Mutational variants of an antibody Fv against a STAS domain-containing protein

The target is a STAS domain-containing protein from Pseudomonadota: MIRREGDMLVLEGAVTFDTVPELISAAEEHFRQGAAAIDFAAVTEVDSAAVALVIEWVRQAERANVALRLVNLPASMQNLAKLYGVSELLQPANA

The starting Fv is: VH: EVTLKESGPALVKPTQTLTLTCTFSGFSLSTFAMAVGWIRQPPGKALEWLANINWRDKKYYNPSLKNRLTISKDTSKNQVVLTMTNMDPVDTATYYCARGTIVHFDVWGQGTMVTVSS VL: DIQMTQSPSSLSASVGDRVTITCLASEDIGIIVAWYQQKPGKAPKLLIYANIFLQSGVPSRFSGSGSGTDYTLTISSLQPEDFATYYCQQALNGLFTFGGGTKVEIK

Computed backbone of the complex, before any changes:
């Protein structure tokens, strides 16, 4: 589930192969409307699809001229990214 | 419109060092998650990845070639430079630069043919 | 070093055929698979990234599937413009490997 709070998109629940396809489409319009951050604090479960989702969201945000920030990333997601050698994609786009 | 263009010599003699420049527009290599890579293709053969450089100046090299390769960037000029030492006729190929994240290449240059011959 | 074994190396097919191309990775590479199309004299073009995502502007007849070590590109109904060479690519740990290519020819 994804919910907007100001410029933040709040994820809740599972971010897995079963949920990622719906999450991809849910966020794109929000980036066009000025959303600039993704909050993972309420995420309860991740698998490798969560890494794929971030890759896609970075691309969507770039197309919308948004410097995307990722906050409260779960340790499990950081561990998966390390396993795949893509930890740098999960670092926040702080300016 | 993201574009990339390769430039460098069309002919190099064996043992010489090849220097290729990728000049790009429509994105900045200082932007989060951006990368530029080099890929070559010998005539009639498969693609072979050479090197990447990303927005944090992290560099990755093909392990079989890493002692011959150096990649660098100049973000103020939107350029990436590849240097390959000790060229040999087997290095004759089309050389591409391409943009992507650290996991794929979504926009490619047209490529430049480099021939290594006496 | 991760090897990508792509098969077949070539195939002949008719317009309208369903075509499948496979890549076998030497170890589990997760979702870090891309597929490229290349026509003679042209640069490669990205079709599929992160195993299942279609690049913008790519027709929906192209799809990717698979997991672990086994990955497949499918063209559901081959079109005349699809006669090309296809490459898979992995990027585990930031080190890229392409498959050997699959040339799709008109029957």
């Amino acid at each position: 589930m994804i919910r907007r709070e100001g410029d933040m998109l709040v994820l809740e629940g599972a971010v897995t192969f079963d949920t990622v396809p719906e999450l991809i489409s849910a966020a794109e319009e929000h980036f066009r409307q000025g959303a600039a951050a993704i909050d993972f604090a309420a995420v309860t479960e991740v698998d490798s699809a969560a890494v794929a989702l971030v890759i896609e969201w970075v691309r969507q945000a770039e197309r919308a001229n948004v410097a995307l920030r990722l906050v409260n990333l779960p340790a499990s997601m950081q561990n998966l990214a390390k396993l795949y050698g893509v930890s740098e994609l999960l670092q926040p786009a702080n300016a | 419109e993201v574009t990339l263009k390769e430039s460098g010599p069309a002919l190099v003699k064996p043992t010489q060092t090849l220097t290729l420049t990728c000049t790009f527009s429509g994105f900045s290599l200082s932007t989060f998650a951006m990368a530029v890579g080099w890929i070559r293709q010998p005539p009639g053969k498969a693609l072979e990845w050479l090197a990447n450089i990303n927005w944090r100046d992290k560099k990755y090299y093909n392990p079989s070639l890493k002692n011959r390769l150096t990649i660098s960037k100049d973000t103020s000029k939107n350029q990436v430079v590849l240097t390959m030492t000790n060229m040999d006729p087997v290095d004759t190929a089309t050389y591409y630069c391409a943009r992507g994240t650290i996991v794929h290449f979504d926009v490619w240059g047209q490529g430049t043919m480099v021939t290594v011959s006496s | 070093d991760i090897q990508m074994t792509q098969s077949p190396s070539s195939l002949s097919a008719s317009v309208g055929d369903r075509v499948t191309i496979t890549c076998l990775a030497s170890e589990d590479i997760g979702i870090i698979v891309a597929w490229y199309q290349q026509k003679p004299g042209k640069a490669p073009k990205l079709l599929i990234y992160a195993n299942i995502f279609l690049q913008s502007g790519v027709p929906s007849r192209f799809s990717g599937s698979g997991s672990g070590t086994d990955y497949t590109l499918t063209i559901s109904s081959l079109q005349p413009e699809d006669f090309a060479t296809y490459y898979c690519q992995q990027a585990l740990n930031g080190l890229f490997t392409f498959g050997g290519g699959t040339k799709v020819e008109i029957k």

The site comprises helical target residues, including Ala52, Ile55, Arg59, Tyr84 and Glu88, and loop residues such as Phe17 and Gln91. Numbering is sequential along each chain and follows no antibody scheme. None of these binders has been made or assayed, so all structures and outcomes are predictions. Each variant is built on, and compared with, the best design so far, called the incumbent.

Variant 1 carries light-chain Asn51Leu in CDR-L2. The starting Fv cannot be placed reliably on the target, so the asparagine's contacts are unknown. The variant scores above the start and becomes the incumbent. Leu51 rests against target Phe17, whose aromatic ring probably suits a hydrocarbon neighbor better than a polar amide.

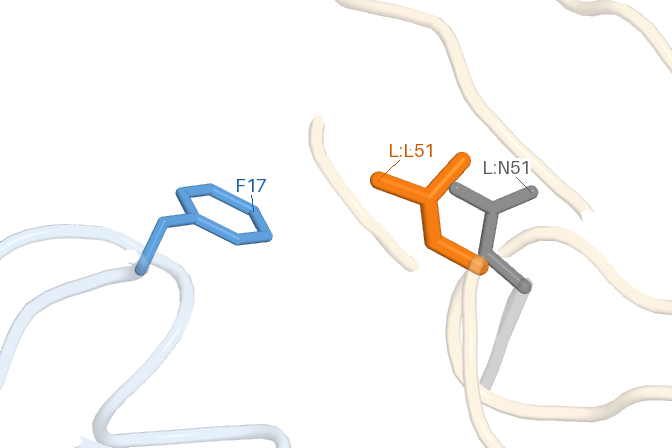
Light-chain Asn51Leu beside target Phe17, with the old side chain in gray, the new one in orange and the target in blue. Throughout, dashed lines are the polar contacts of just the one model drawn; the text counts only contacts that most of the models share.

Variant 2 introduces light-chain Gln55Glu, replacing a CDR-L2 glutamine that hydrogen-bonds to target Arg59. The mutation is predicted to strengthen binding and is kept. Glu55 forms a salt bridge with the same arginine, suggesting a benefit from adding complementary charge with little change in shape. Elsewhere, heavy-chain Phe32 gains contact with target Gln91 and Pro92.

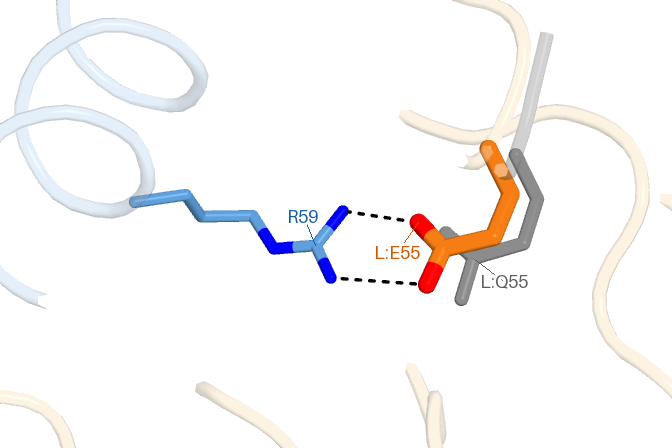
Light-chain Gln55Glu beside target Arg59.

In variant 3, light-chain Leu92Trp enlarges a CDR-L3 residue that lies against target Tyr84. It scores below the incumbent, and leucine stays. Tryptophan reaches target Leu83 as well as Tyr84, but the backbone hydrogen bond between light-chain Asn93 and Tyr84 disappears. The bulky ring may push the loop out of position.

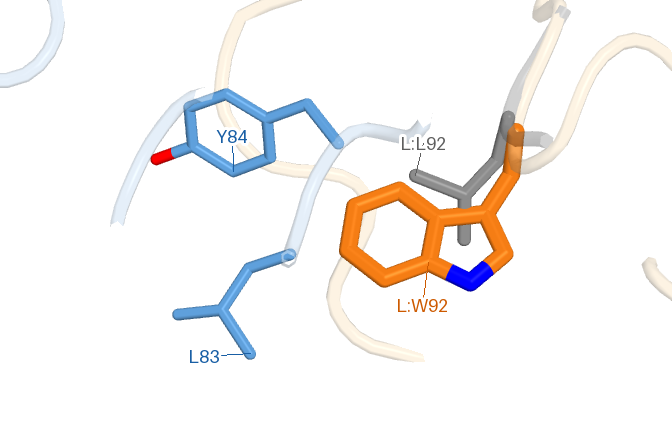
Light-chain Leu92Trp with target Leu83 and Tyr84.

Variant 4 combines light-chain Ile31Val + Ile32Leu in CDR-L1. Both isoleucines touch target Tyr84, and Ile31 also meets Ser48 and Ala52. The pair is computed to be favorable and is carried forward. Val31 settles among target Phe17, Ser48, Val51 and Ala52, while Leu32 spans Tyr84 and Val86. Light-chain Asp28 gains a hydrogen bond and packing with Tyr84. The loop appears to fit better, although this comparison cannot apportion the credit.

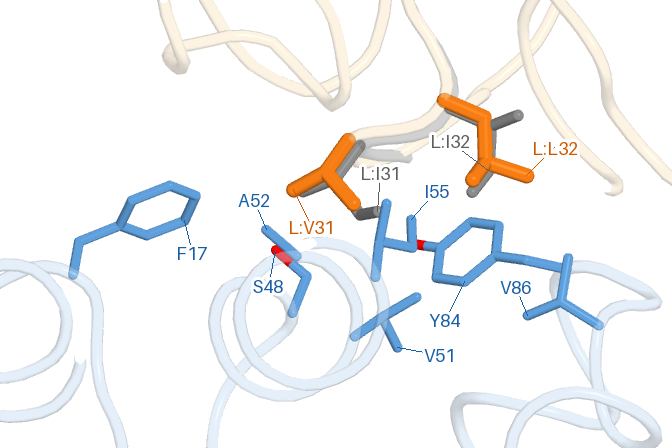
Light-chain Ile31Val + Ile32Leu with target Phe17, Ser48, Val51, Ala52, Tyr84 and Val86.

Variant 5 applies light-chain Val31Ile alone, reverting the valine that contacts target Phe17, Ser48, Val51 and Ala52. It is predicted to bind worse, so Val31 remains. Isoleucine trades Val51 for Tyr84, and light-chain Asp28 loses its hold on that tyrosine. This isolates a contribution from valine, whose smaller size plausibly leaves room for Asp28 to engage the target.

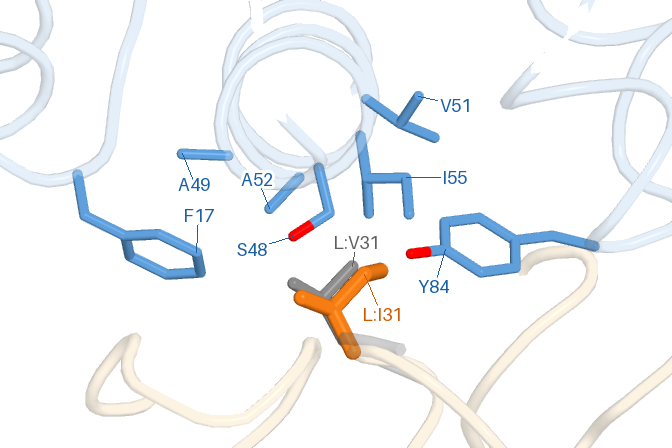
Light-chain Val31Ile with target Phe17, Ser48, Val51, Ala52 and Tyr84.

Variant 6 carries heavy-chain Lys58Asp + light-chain Gly30Leu, at residues that only graze target Glu88 and Tyr84, respectively. It scores far below the incumbent and is dropped. Leu30 now packs against Tyr84, but Asp58 places a negative charge near Glu88, which loses its hydrogen bond from heavy-chain Asn54. Repulsion is a likely cause, though the leucine may also contribute.

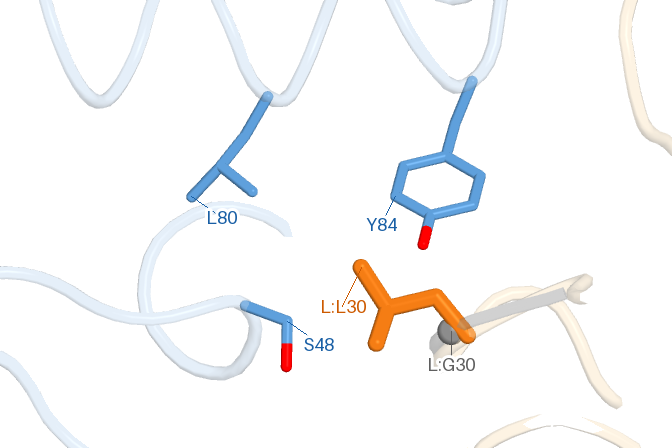
Light-chain Gly30Leu with target Ser48, Leu80 and Tyr84.

Variant 7 pairs heavy-chain Arg56Asn + His104Leu. Arg56, in CDR-H2, makes marginal contact with target Glu88 and Gln91, as does His104, in CDR-H3, with target Ile55 and Arg59. Together the mutations are predicted to boost binding, and both are retained. Asn56 hydrogen-bonds to Glu88 in place of heavy-chain Asn54, and heavy-chain Lys58 gains a salt bridge there. Leu104 lies against Arg59, which is no longer close to the like charge of heavy-chain Arg99. Either rearrangement could explain the gain.

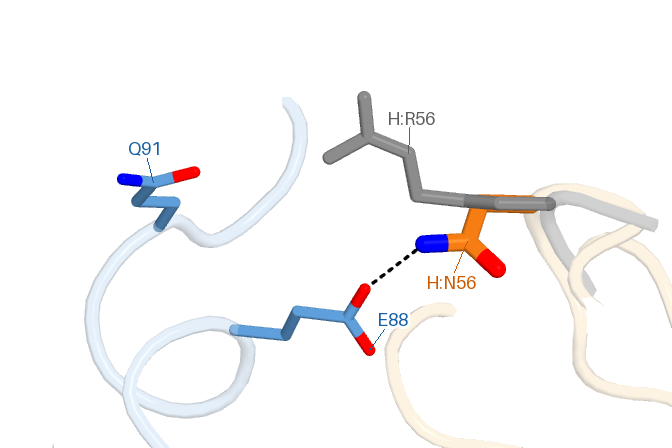
Heavy-chain Arg56Asn with target Glu88 and Gln91.

Variant 8 introduces heavy-chain Asn56His + light-chain Val31Tyr. The asparagine hydrogen-bonds to target Glu88, and the valine sits among target Phe17, Ser48, Val51 and Ala52. The combination is predicted to weaken binding greatly and is discarded. His56 only brushes Glu88. Tyr31 gives up Val51 and Ala52 for Ala49, and light-chain Asp28 releases target Tyr84. Both the lost hydrogen bonds and an oversized ring may be responsible.

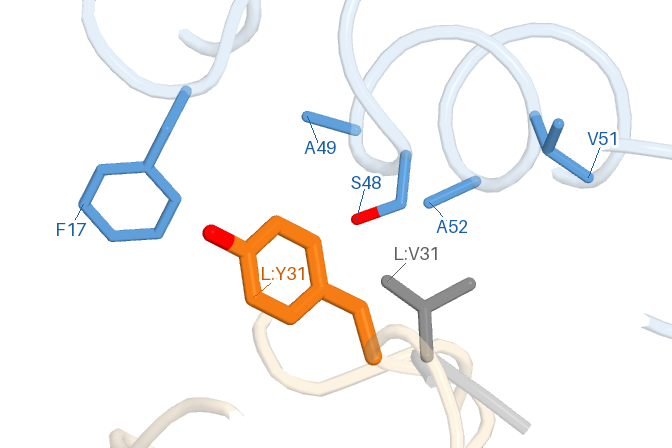
Light-chain Val31Tyr with target Phe17, Ser48, Ala49, Val51 and Ala52.

In variant 9, light-chain Phe53Met replaces a CDR-L2 ring that covers target Val20, Ile24, Ala52 and Glu56. Predicted binding is essentially unchanged, and the incumbent stands. Methionine keeps all of these partners except Val20, so a flexible hydrophobic side chain seems able to do much of the ring's work.

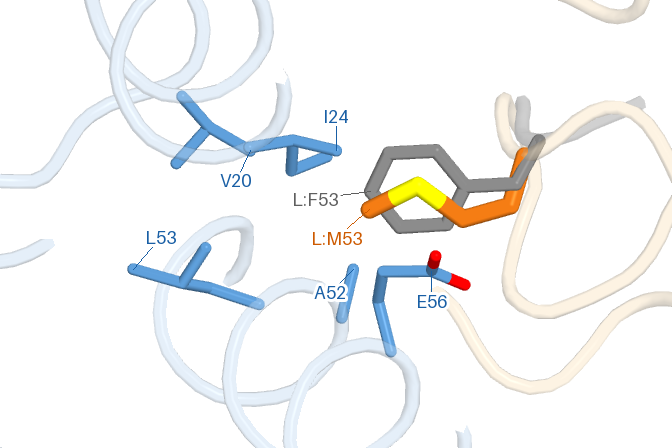
Light-chain Phe53Met with target Val20, Ile24, Ala52 and Glu56.

Variant 10 carries light-chain Ala50Trp + Glu55Asp. Ala50 abuts target Ala52 and Ile55, and Glu55 pairs with target Arg59. The variant is computed to be strongly unfavorable and is not kept. Trp50 adds packing with target Val51 and Tyr84 and a hydrogen bond to the Ser48 backbone, while Asp55 preserves the salt bridge. However, heavy-chain Val103 parts from target Ile55, and heavy-chain Thr101 and Leu104 from Arg59. The tryptophan may wedge the surfaces apart, or the shorter acid may draw the arginine away from CDR-H3.

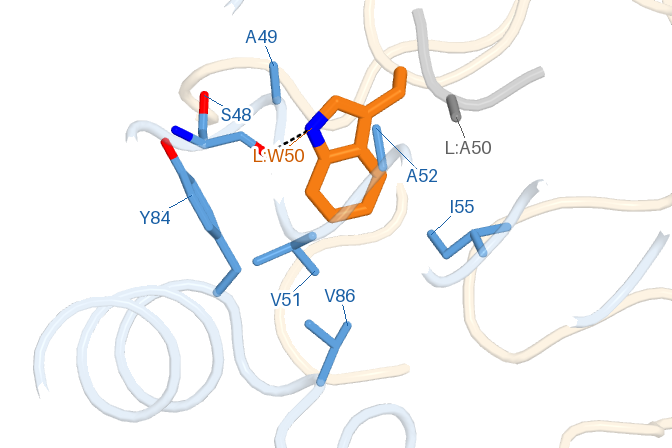
Light-chain Ala50Trp with target Ser48, Val51, Ala52, Ile55 and Tyr84.

Variant 11 makes the CDR-H2 mutation heavy-chain Asn54Tyr, where the asparagine has only slight contact with target Glu88. The change is predicted to diminish binding, so Asn54 stays. Tyrosine reaches target Leu89, but hydrogen bonds are lost from heavy-chain Asn56 to Glu88 and from light-chain Asp28 to target Tyr84. The added packing apparently does not repay these losses.

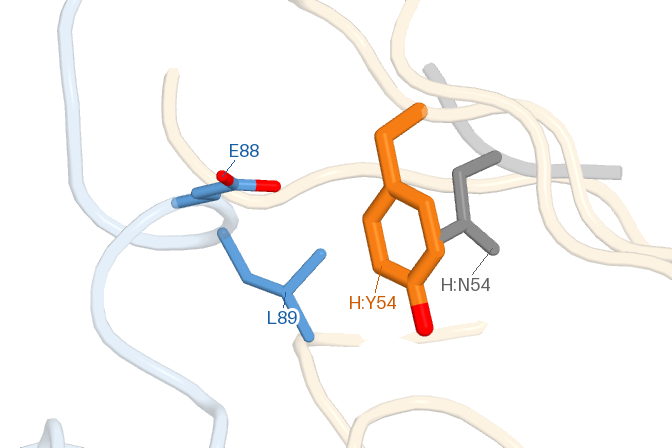
Heavy-chain Asn54Tyr with target Glu88 and Leu89.

Variant 12 alters CDR-H3 with heavy-chain Ile102Val + Val103Trp, at residues touching target Leu89 and Ile55, respectively. It is predicted to bind far worse and is set aside. Val102 now meets target Ile55, Val58, Arg59 and Leu89, while Trp103 moves to Val86 and Leu89. Heavy-chain Asp106 loses its packing against Arg59. The shifted partners suggest a distorted loop, although the contacts alone do not explain so large a drop.

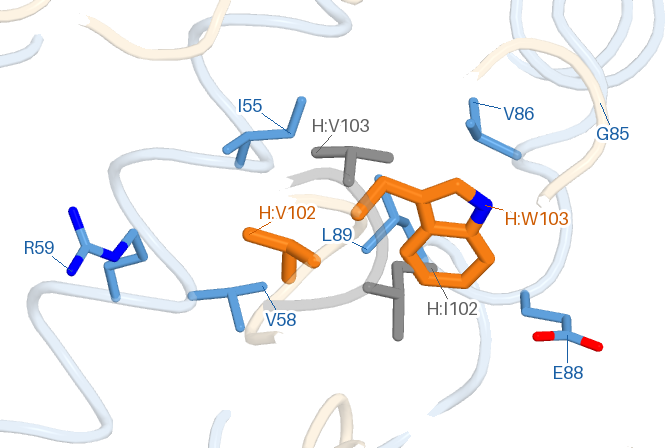
Heavy-chain Ile102Val + Val103Trp with target Ile55, Val58, Arg59, Val86 and Leu89.

Variant 13 combines light-chain Gly30Tyr + Phe53Tyr. The glycine scarcely reaches target Tyr84, whereas the phenylalanine covers target Val20, Ile24, Ala52 and Glu56. The pair scores far below the incumbent, and neither mutation is kept. Tyr30 contacts target Leu83 and Tyr84, but Tyr53 loses Ile24 and Glu56, and heavy-chain Asn56 no longer hydrogen-bonds to target Glu88. A hydroxyl may suit the largely hydrophobic patch poorly, or bulk at position 30 may shift the Fv.

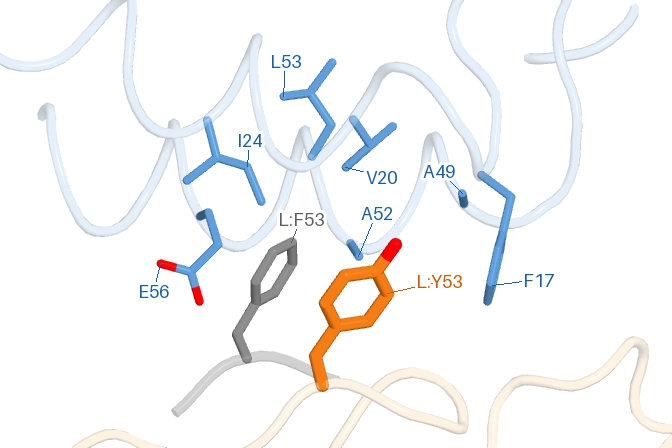
Light-chain Phe53Tyr with target Val20, Ile24, Ala52 and Glu56.

Variant 14 introduces light-chain Ile29Val + Val33Leu in CDR-L1. Ile29 skims target Tyr84, and Val33 has no persistent target contact. The variant scores about level with the incumbent, which is retained. Val29 and Leu33 remain equally peripheral, which may explain the tolerance. Light-chain Asp28 nevertheless loses its interactions with Tyr84, so that loss need not be costly by itself.

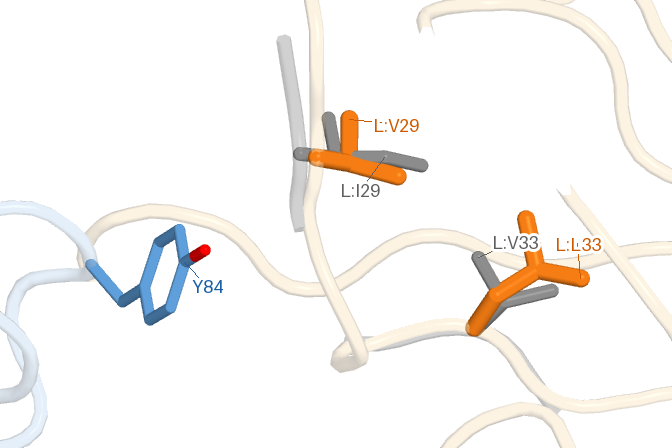
Light-chain Ile29Val + Val33Leu with target Tyr84.

Variant 15 carries heavy-chain Phe32Gln + light-chain Val31Arg. Phe32, in CDR-H1, lies against target Val58, Leu89, Gln91 and Pro92, and Val31 against target Phe17, Ser48, Val51 and Ala52. The pair is predicted to diminish binding sharply and is rejected. Gln32 hydrogen-bonds to the target backbone at Leu89, Gln91 and Ala93. Arg31 keeps only Phe17 of the valine's partners and forms a salt bridge with target Asp47. These polar bonds, which compete with water, probably cannot replace the lost hydrophobic packing.

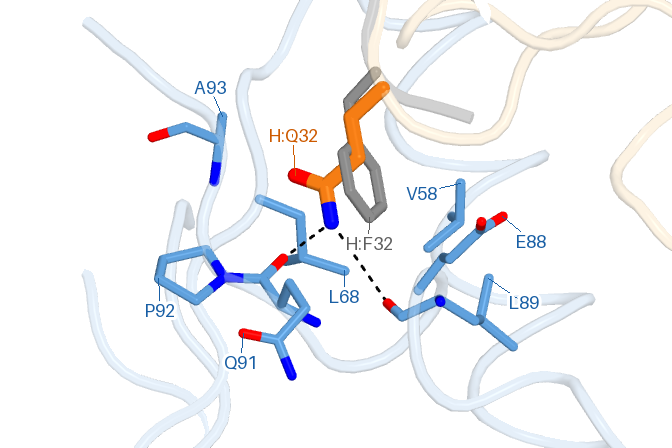
Heavy-chain Phe32Gln with target Val58, Leu89, Gln91, Pro92 and Ala93.

The best design overall is variant 7, which scores far above the start and has a confidently predicted interface. It carries heavy-chain Arg56Asn + His104Leu and light-chain Ile31Val + Ile32Leu + Asn51Leu + Gln55Glu.

Its sequence is: VH: EVTLKESGPALVKPTQTLTLTCTFSGFSLSTFAMAVGWIRQPPGKALEWLANINWNDKKYYNPSLKNRLTISKDTSKNQVVLTMTNMDPVDTATYYCARGTIVLFDVWGQGTMVTVSS VL: DIQMTQSPSSLSASVGDRVTITCLASEDIGVLVAWYQQKPGKAPKLLIYALIFLESGVPSRFSGSGSGTDYTLTISSLQPEDFATYYCQQALNGLFTFGGGTKVEIK

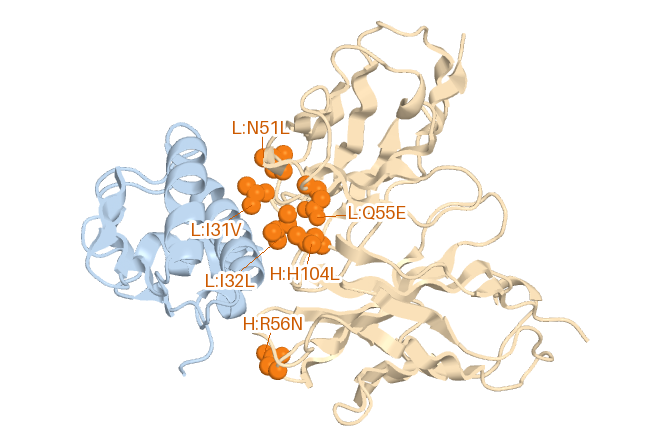
The final complex, with the target in pale blue, the binder in pale orange and side chains that differ from the start as orange spheres.

Against this target, the predictions favor closely fitted hydrophobic side chains alongside complementary charges. The clearest preferences are in the light chain: leucine at 51 against target Phe17, a compact valine at 31 beside target Val51 and Ala52, and glutamate at 55 opposite target Arg59. Light-chain position 53 accepts phenylalanine or methionine, while light-chain Leu32, Leu92 and the Asn93 backbone hold target Tyr84. In the heavy chain, where the evidence comes mostly from paired mutations, Asn56 and Lys58 supply a hydrogen-bond donor and a positive charge for target Glu88. Heavy-chain Phe32, Ile102, Val103 and Leu104 provide nonpolar packing across target Ile55, Val58, Arg59 and Leu89.

The predictions disfavor larger aromatic residues at light-chain 92 and heavy-chain 54. With less certain attribution, they also disfavor added bulk at light-chain 30, 31 and 50 or heavy-chain 103, an acid beside target Glu88, and polar replacements for hydrophobic contact residues. In these models, reaching more of the target seldom pays when it displaces contacts that already fit.